Client: The target is a response regulator from Mailhella.

Target sequence: MEALVITPRPDFWDALRPAFAAHEASLRCVPTLEEGYALLRTSRFDLALLDLDVDTDALRKAAIGVLSINAMVNMASVCGMGEEKFHSAMEGLGLIMDLPRTPDEADIGRLLEALRVIMG

Starting nanobody, numbered sequentially: QVQLVESGGGLVQAGASLRLSCAASGSYDSSSITSMGWYRQAPGKQRELVAAILTIGDITNYADSVKGRFTISRDRAKNMVYLQMNSLKPEDTAVYYCNFVEFRGFGPYPSWGQGTQVTVSS

Here is the predicted structure of the unmutated complex.
Amino acid sequence: MEALVITPRPDFWDALRPAFAAHEASLRCVPTLEEGYALLRTSRFDLALLDLDVDTDALRKAAIGVLSINAMVNMASVCGMGEEKFHSAMEGLGLIMDLPRTPDEADIGRLLEALRVIMG
Amino acid sequence: QVQLVESGGGLVQAGASLRLSCAASGSYDSSSITSMGWYRQAPGKQRELVAAILTIGDITNYADSVKGRFTISRDRAKNMVYLQMNSLKPEDTAVYYCNFVEFRGFGPYPSWGQGTQVTVSS
Repeated sequence: MEALVITPRPDFWDALRPAFAAHEASLRCVPTLEEGYALLRTSRFDLALLDLDVDTDALRKAAIGVLSINAMVNMASVCGMGEEKFHSAMEGLGLIMDLPRTPDEADIGRLLEALRVIMG
Repeated sequence: QVQLVESGGGLVQAGASLRLSCAASGSYDSSSITSMGWYRQAPGKQRELVAAILTIGDITNYADSVKGRFTISRDRAKNMVYLQMNSLKPEDTAVYYCNFVEFRGFGPYPSWGQGTQVTVSS
């Protein structure tokens, strides 16, 4: 299982690599959407994590950009917007989960277990 | 589960046109479909995206190699997806697969047709 992480804070995600490894997952971090899109065009990922410090409109545009390249990749956001706001703001875009702004090992476990169920 | 049947493939000469059709049937919730599209696979190569429509906003996307030559469209009433292929090149020779992506439960579920062969001779 391989995750693409689009993030301005790669050191934060580097610290979470053991949590990913505990669920037999690896991650690649890139700093920009453009670099994330380039990798999605050339490599296979099971998950795209959108750790963007942006408003909901920009996040929707980012998610549409991912879907335009590969509508079969699973997506999650890292905004901490809560379930009700997440569903209303991201309706129709097929994001599987929204994580807290500073996710911990339990949050990563919850995400990767949900992903494993989806993938089957 | 959605069932997809492609048609319209064949053998043509370079510069010709073909129109592929994809009929969707079976038991599925059409409102759960997030993407409809076409992929292709040449012998010894990986399956690659050709064109897709995202149902949100009917946003289309094309592989660089087909931009300006291929056009994807859909007929919502008939649950049909089409690929108009103009100015065909030998490099377009492949099996073309229709793909629908449903967002069921928690995640995306792709469905594939059996494929239709397109062969472009010089």

Consultant: Every structure and binding outcome here is computed, with nothing measured.

Client: The first mutation is I33->L in the binder's CDR1, where isoleucine has no steady target contact. Any binding penalty?

Consultant: None; it's a predicted bonus. L33 makes no steady contact either, so the contacts don't explain the gain. This design becomes the baseline.

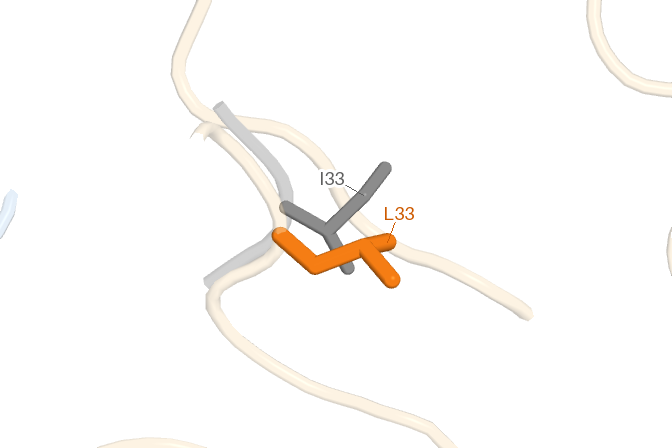
I33->L, with the old side chain gray and the new one orange; target residues, blue in these close-ups, are too distant to appear here. Here and below, any dashes link polar atoms that lie close in one sampled model; the description keeps to bonds found in a majority of the models.

Client: G107 in CDR3 grazes the target's N74, I96 and I118. Predict the consequence of G107->N for target engagement.

Consultant: Probably much weaker engagement. No reliable binding pose emerges. In this setting, the loop may need glycine's small size or flexibility. The baseline stands.

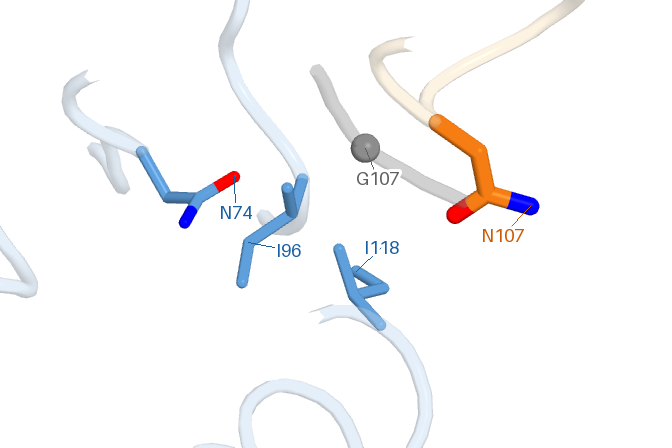
G107->N beside target residues N74, I96 and I118.

Client: L54 in CDR2 rests against the target's helical L67 and S68. Is L54->H expected to keep, gain or lose binding?

Consultant: Likely to lose a great deal. The binder has no convincing placement, perhaps because a polar ring fits poorly where leucine meets the helix. We keep L54.

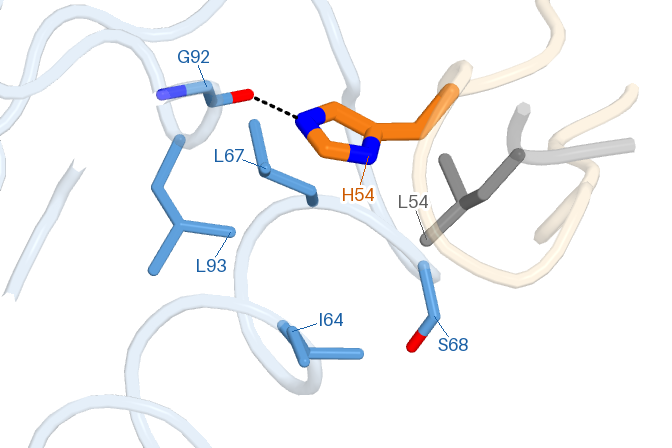
L54->H with target residues I64, L67, S68, G92 and L93.

Client: P108 in CDR3 sits against the target's M72 and N74. Is the P108->H design a poorer binder than the baseline?

Consultant: Yes, far poorer by prediction, with no dependable pose. The loop as it lies here may need proline's rigidity or lack room for histidine. The mutation is set aside.

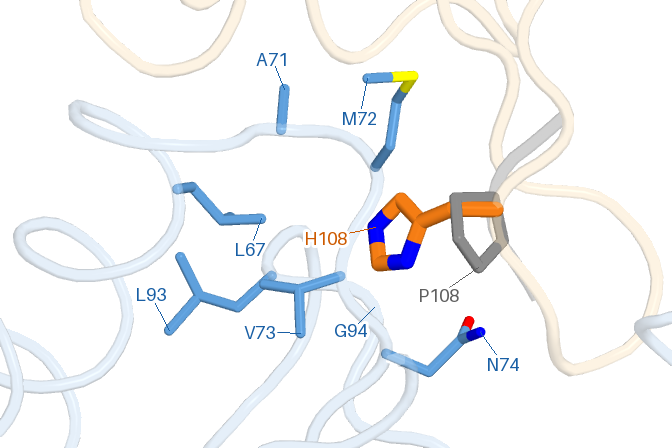
P108->H near target residues A71, M72, V73 and N74.

Client: Now T34->Y together with G107->N. T34 in CDR1 has no steady contact, while G107 brushes the target's N74, I96 and I118. Any penalty from the pair?

Consultant: None; binding is predicted to improve, and both are carried forward. Y34 makes no steady contact and N107 only grazes target I118, but the pose shifts. The binder's I56 and I59 now meet the target's I64 and S68, respectively. Binder N61 leaves target S68 to hydrogen-bond with the backbone of I69, and binder Y39 loses target M72. Since G107->N alone does badly, Y34 appears to make the difference, perhaps by reshaping the loops.

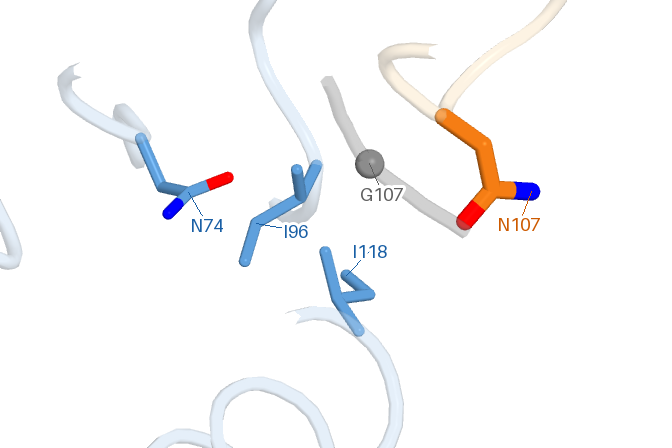
G107->N with target residues N74, I96 and I118.

Client: Next come L33->N, S35->R and G105->D. In CDR1, L33 lightly touches the target's L67, G92 and L93, and S35 grazes its A71. G105 in CDR3 shares a backbone hydrogen bond with target G92. What is the predicted consequence?

Consultant: Probably much weaker engagement, so none is kept. No reliable pose forms. Two new charges near a largely nonpolar patch could be costly, but no single mutation can be blamed.

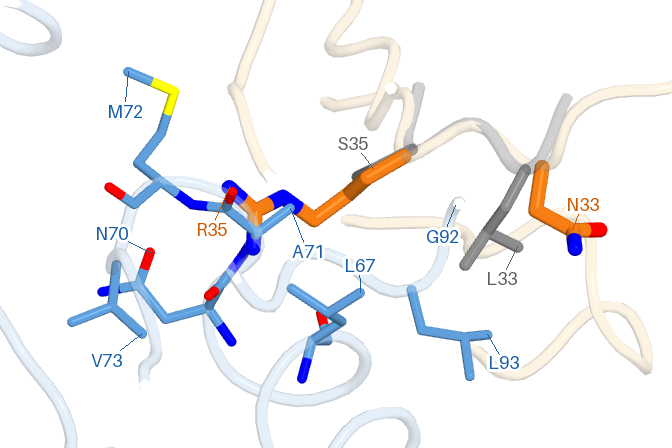
S35->R and L33->N laid onto the baseline pose, near target residues L67, A71, G92 and L93.

Client: Consider N61->D, F103->W and P108->L. N61 in CDR2 bonds to the target's I69 backbone. In CDR3, F103 lies against target L67, A71 and G94, and P108 against target I118. Should this design keep, gain or lose binding?

Consultant: Likely to lose heavily, with no settled pose. The larger side chains may crowd the interface, and aspartate cannot donate a hydrogen bond as asparagine can. These effects can't be separated. The baseline stays.

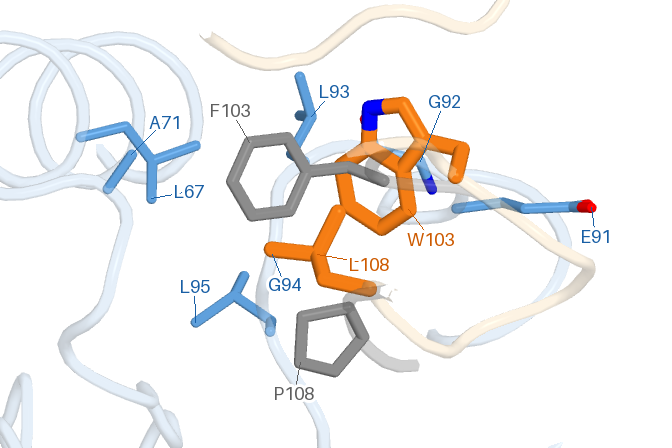
F103->W and P108->L laid onto the baseline pose, near target residues L67, A71 and G94.

Client: Take P108->H again, now that the proline rests on target I118. Is this a poorer binder than the baseline?

Consultant: No, it is predicted to be better, and becomes the baseline. H108 hydrogen-bonds to the target's M72 backbone, which proline's side chain cannot do. Binder N61 gains a bond to target R41, N107 settles against target I118, and F106 trades target M90 for I96, while F103 loses target G94. The same mutation fares badly before the pose shift, so the new arrangement probably gives histidine room and a partner.

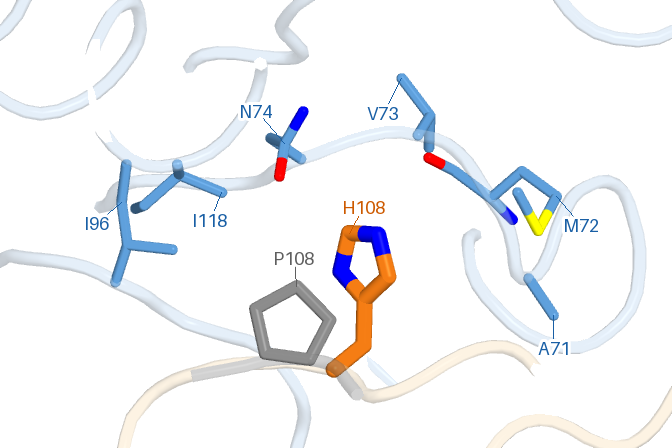
P108->H among target residues M72, N74, I96 and I118.

Client: Now L54->K, G105->L and F106->Y. L54 contacts the target's I64, L67 and S68, and G105 bonds to its G92. F106 in CDR3 nestles among its F86, H87, E91 and I96. Any binding penalty?

Consultant: Yes, a large predicted penalty, and no trustworthy pose. A charge against the helix, a side chain replacing glycine or an added hydroxyl could each be responsible. All three are dropped.

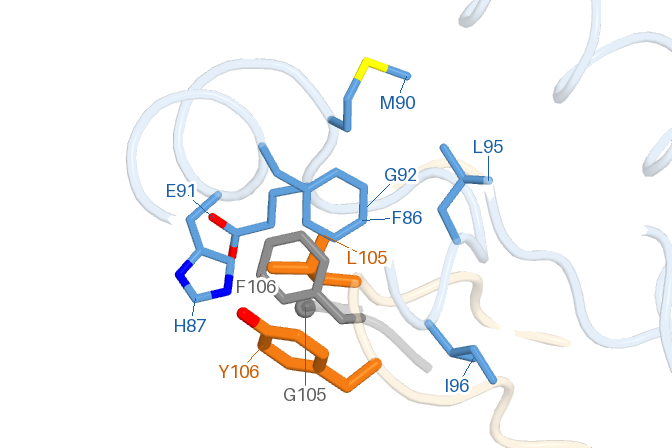
F106->Y and G105->L laid onto the baseline pose, near target residues F86, H87, E91, G92 and I96.

Client: Next are S35->N, M36->L and F103->Y. In CDR1, S35 grazes target A71 and M36 has no steady contact. F103 rests on target L67 and A71. Predict the consequence for engagement.

Consultant: Probably stronger engagement, and all three join the baseline. N35 lies against target A71 and hydrogen-bonds to the L67 backbone. Y103 does the reverse, lying against L67 and bonding to the A71 backbone. L36 has no steady contact. Binder V101 gains target M72 and F106 gains target L95, while N61 loses its bond to target R41. The new amide and hydroxyl plausibly satisfy exposed backbone groups, though the credit can't be divided.

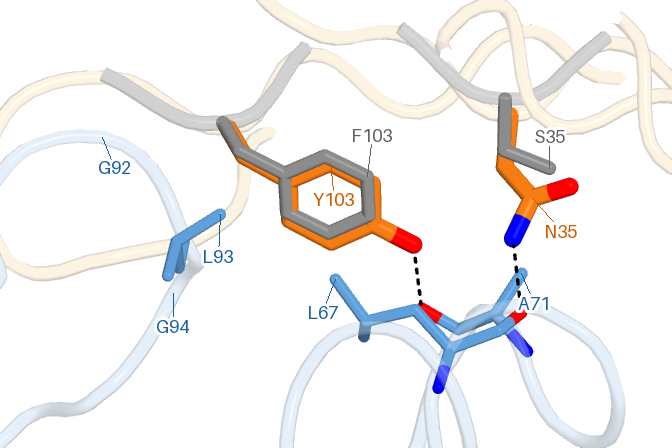
F103->Y and S35->N with target residues L67, A71, G92, L93 and G94.

Client: Y103->S removes that ring from target L67, along with its bond to A71. Is binding expected to hold, rise or fall?

Consultant: Likely to fall sharply, with no reliable pose. Serine has a hydroxyl too, but is probably too short to reach the backbone or fill the ring's space. Y103 stays.

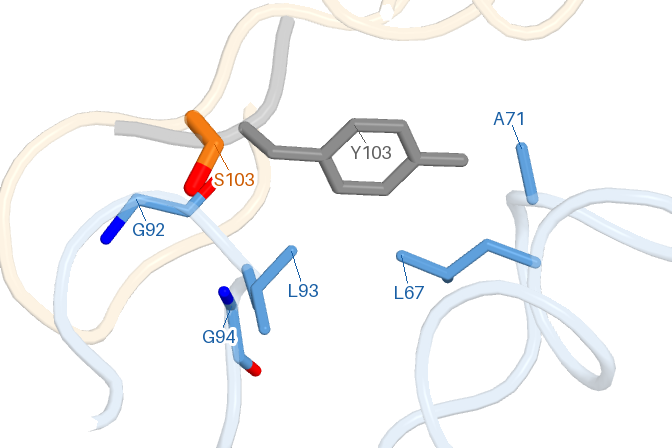
Y103->S near target residues L67, A71 and G94.

Client: Binder N61 and G105 bond to the target backbone at I69 and G92, respectively. Does N61->I with G105->L make a poorer binder?

Consultant: Yes, a far poorer one is predicted, without a clear placement. Isoleucine's side chain cannot hydrogen-bond, and leucine may distort the backbone at 105. Either could suffice, and neither is kept.

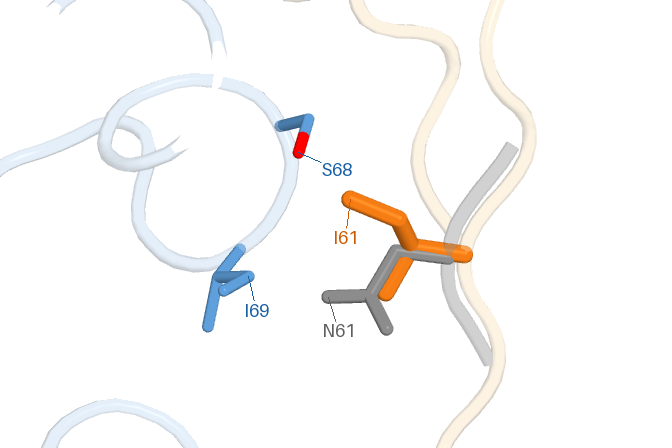
N61->I laid onto the baseline pose, beside target residues S68 and I69.

Client: Binder F106 now touches the target's F86, H87, E91, L95 and I96. Any penalty from F106->H?

Consultant: Yes, a large one is expected, and no dependable pose remains. Histidine is smaller and more polar, so it probably fills this partly hydrophobic pocket less well. We retain F106.

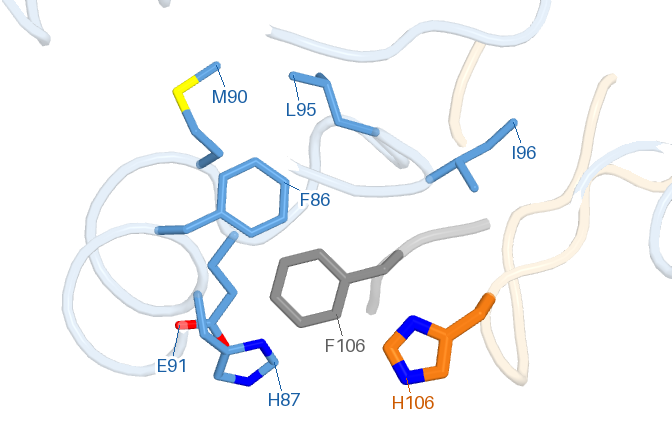
F106->H among target residues F86, H87, M90, E91, L95 and I96.

Client: Binder N35 bonds to the target's L67 backbone and rests on its A71. What do you predict for N35->Q?

Consultant: Probably much weaker engagement. Q35 makes the same contacts, so they don't explain the loss. Its extra methylene might require a strained fit, but that is conjecture. N35 stays.

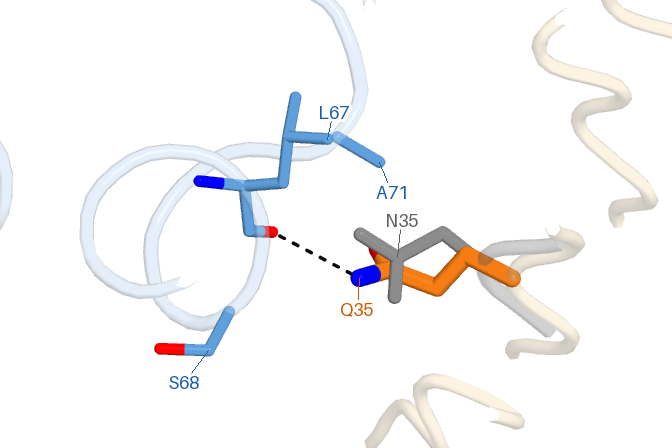
N35->Q beside target residues L67, S68 and A71.

Client: V101 in CDR3 contacts target M72, and F106 occupies the pocket around target F86 and I96. Would V101->L with F106->Y keep, gain or lose binding?

Consultant: Likely to lose a lot, with no convincing pose. Both mutations add bulk, which suggests that at least one site is a tight fit. The baseline is unchanged.

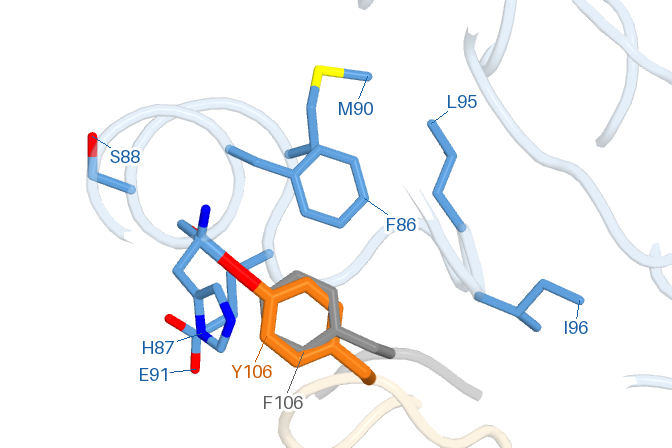
F106->Y with target residues F86, H87, E91, L95 and I96.

Client: Binder L54 lies against target L67 and S68. Is the L54->T design a poorer binder than the baseline?

Consultant: Yes, far poorer as modelled. T54 keeps target S68 but loses L67. Binder N61 swaps the target's I69 backbone for R41, and V101 loses target M72. New contacts from binder L33 to target L93 and binder L49 to target I69 don't compensate. As with histidine, a more polar residue seems unable to replace leucine's hydrophobic fit, so L54 remains.

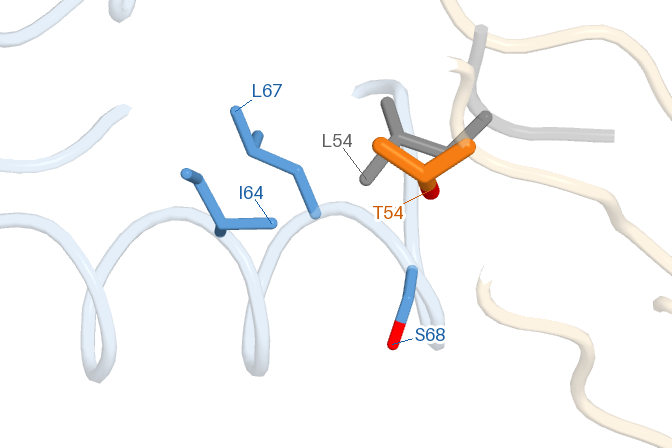
L54->T beside target residues I64, L67 and S68.

Client: Binder N107 leans on target I118. Any binding penalty from N107->V?

Consultant: Yes, a large predicted penalty. V107 has no steady contact, although binder H108 gains packing against target N74 and G94. Valine branches close to the backbone and may disfavor the loop's shape. We keep N107.

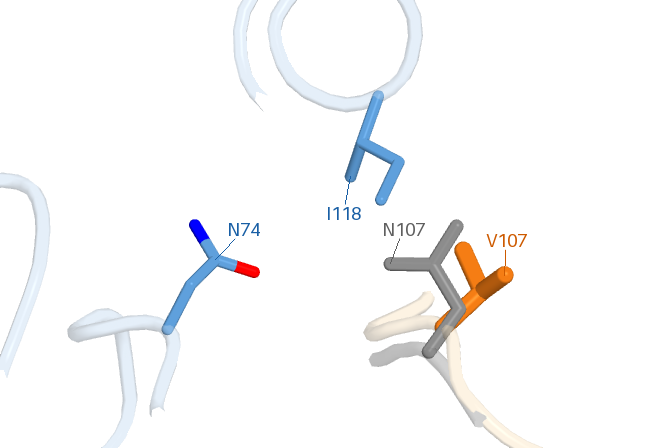
N107->V near target residues N74 and I118.

Client: Now N99->H, G105->M and N107->Y, all in CDR3. N99 grazes the target's M72, G105 bonds to its G92, and N107 rests on its I118. Predict the consequence for engagement.

Consultant: Probably much weaker engagement, with no reliable pose, so none is adopted. Three larger side chains may crowd the loop. Every design replacing G105 fares badly, but each carries other mutations too.

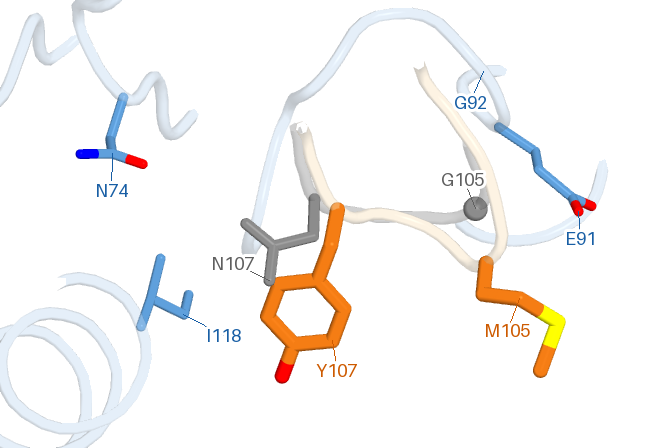
N107->Y and G105->M laid onto the baseline pose, near target residues N74, E91, G92 and I118.

Client: Which design is best overall?

Consultant: The one carrying I33->L, T34->Y, S35->N, M36->L, F103->Y, G107->N and P108->H. It is predicted to bind far better than the start, with a confidently modelled interface.

Its sequence: QVQLVESGGGLVQAGASLRLSCAASGSYDSSSLYNLGWYRQAPGKQRELVAAILTIGDITNYADSVKGRFTISRDRAKNMVYLQMNSLKPEDTAVYYCNFVEYRGFNHYPSWGQGTQVTVSS

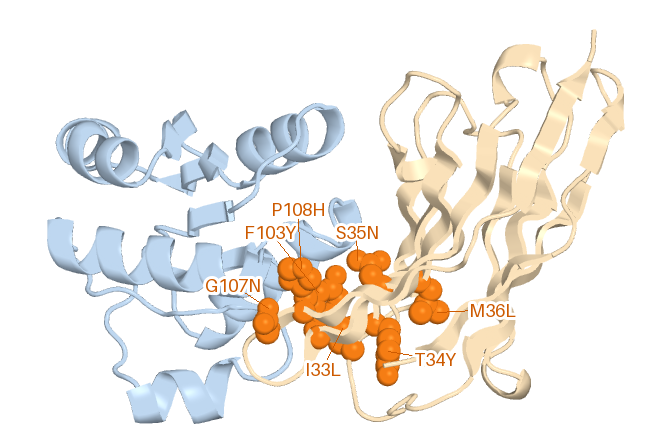
The whole final complex, with the target pale blue, the binder pale orange and the mutated side chains as orange spheres.

Client: What does this target want from a binder?

Consultant: The predictions favor close nonpolar packing supported by hydrogen bonds to the target's backbone. In CDR2, hydrophobic L54, I56 and I59 cover the target helix at I64, L67 and S68. Binder V101, P110 and W112 surround target M72, and the plain phenyl ring of F106 fits among target F86, H87, E91, L95 and I96.

They also favor polar groups with a particular reach. Binder N35, N61 and Y103 bond to the target backbone at L67, I69 and A71, respectively, while G105 pairs backbones with target G92. N107 rests on target I118, and H108 bonds to target N74 in the final model. Those two binder residues are accepted only in designs carrying Y34, so a rejected mutation can merit another try in a new setting.

The predictions argue against polar replacements at binder positions 54 and 106, a small residue at 103, a longer amide at 35 and valine at 107. Less certainly, because the mutations come in groups, they discourage replacing G105 or adding charge to this interface.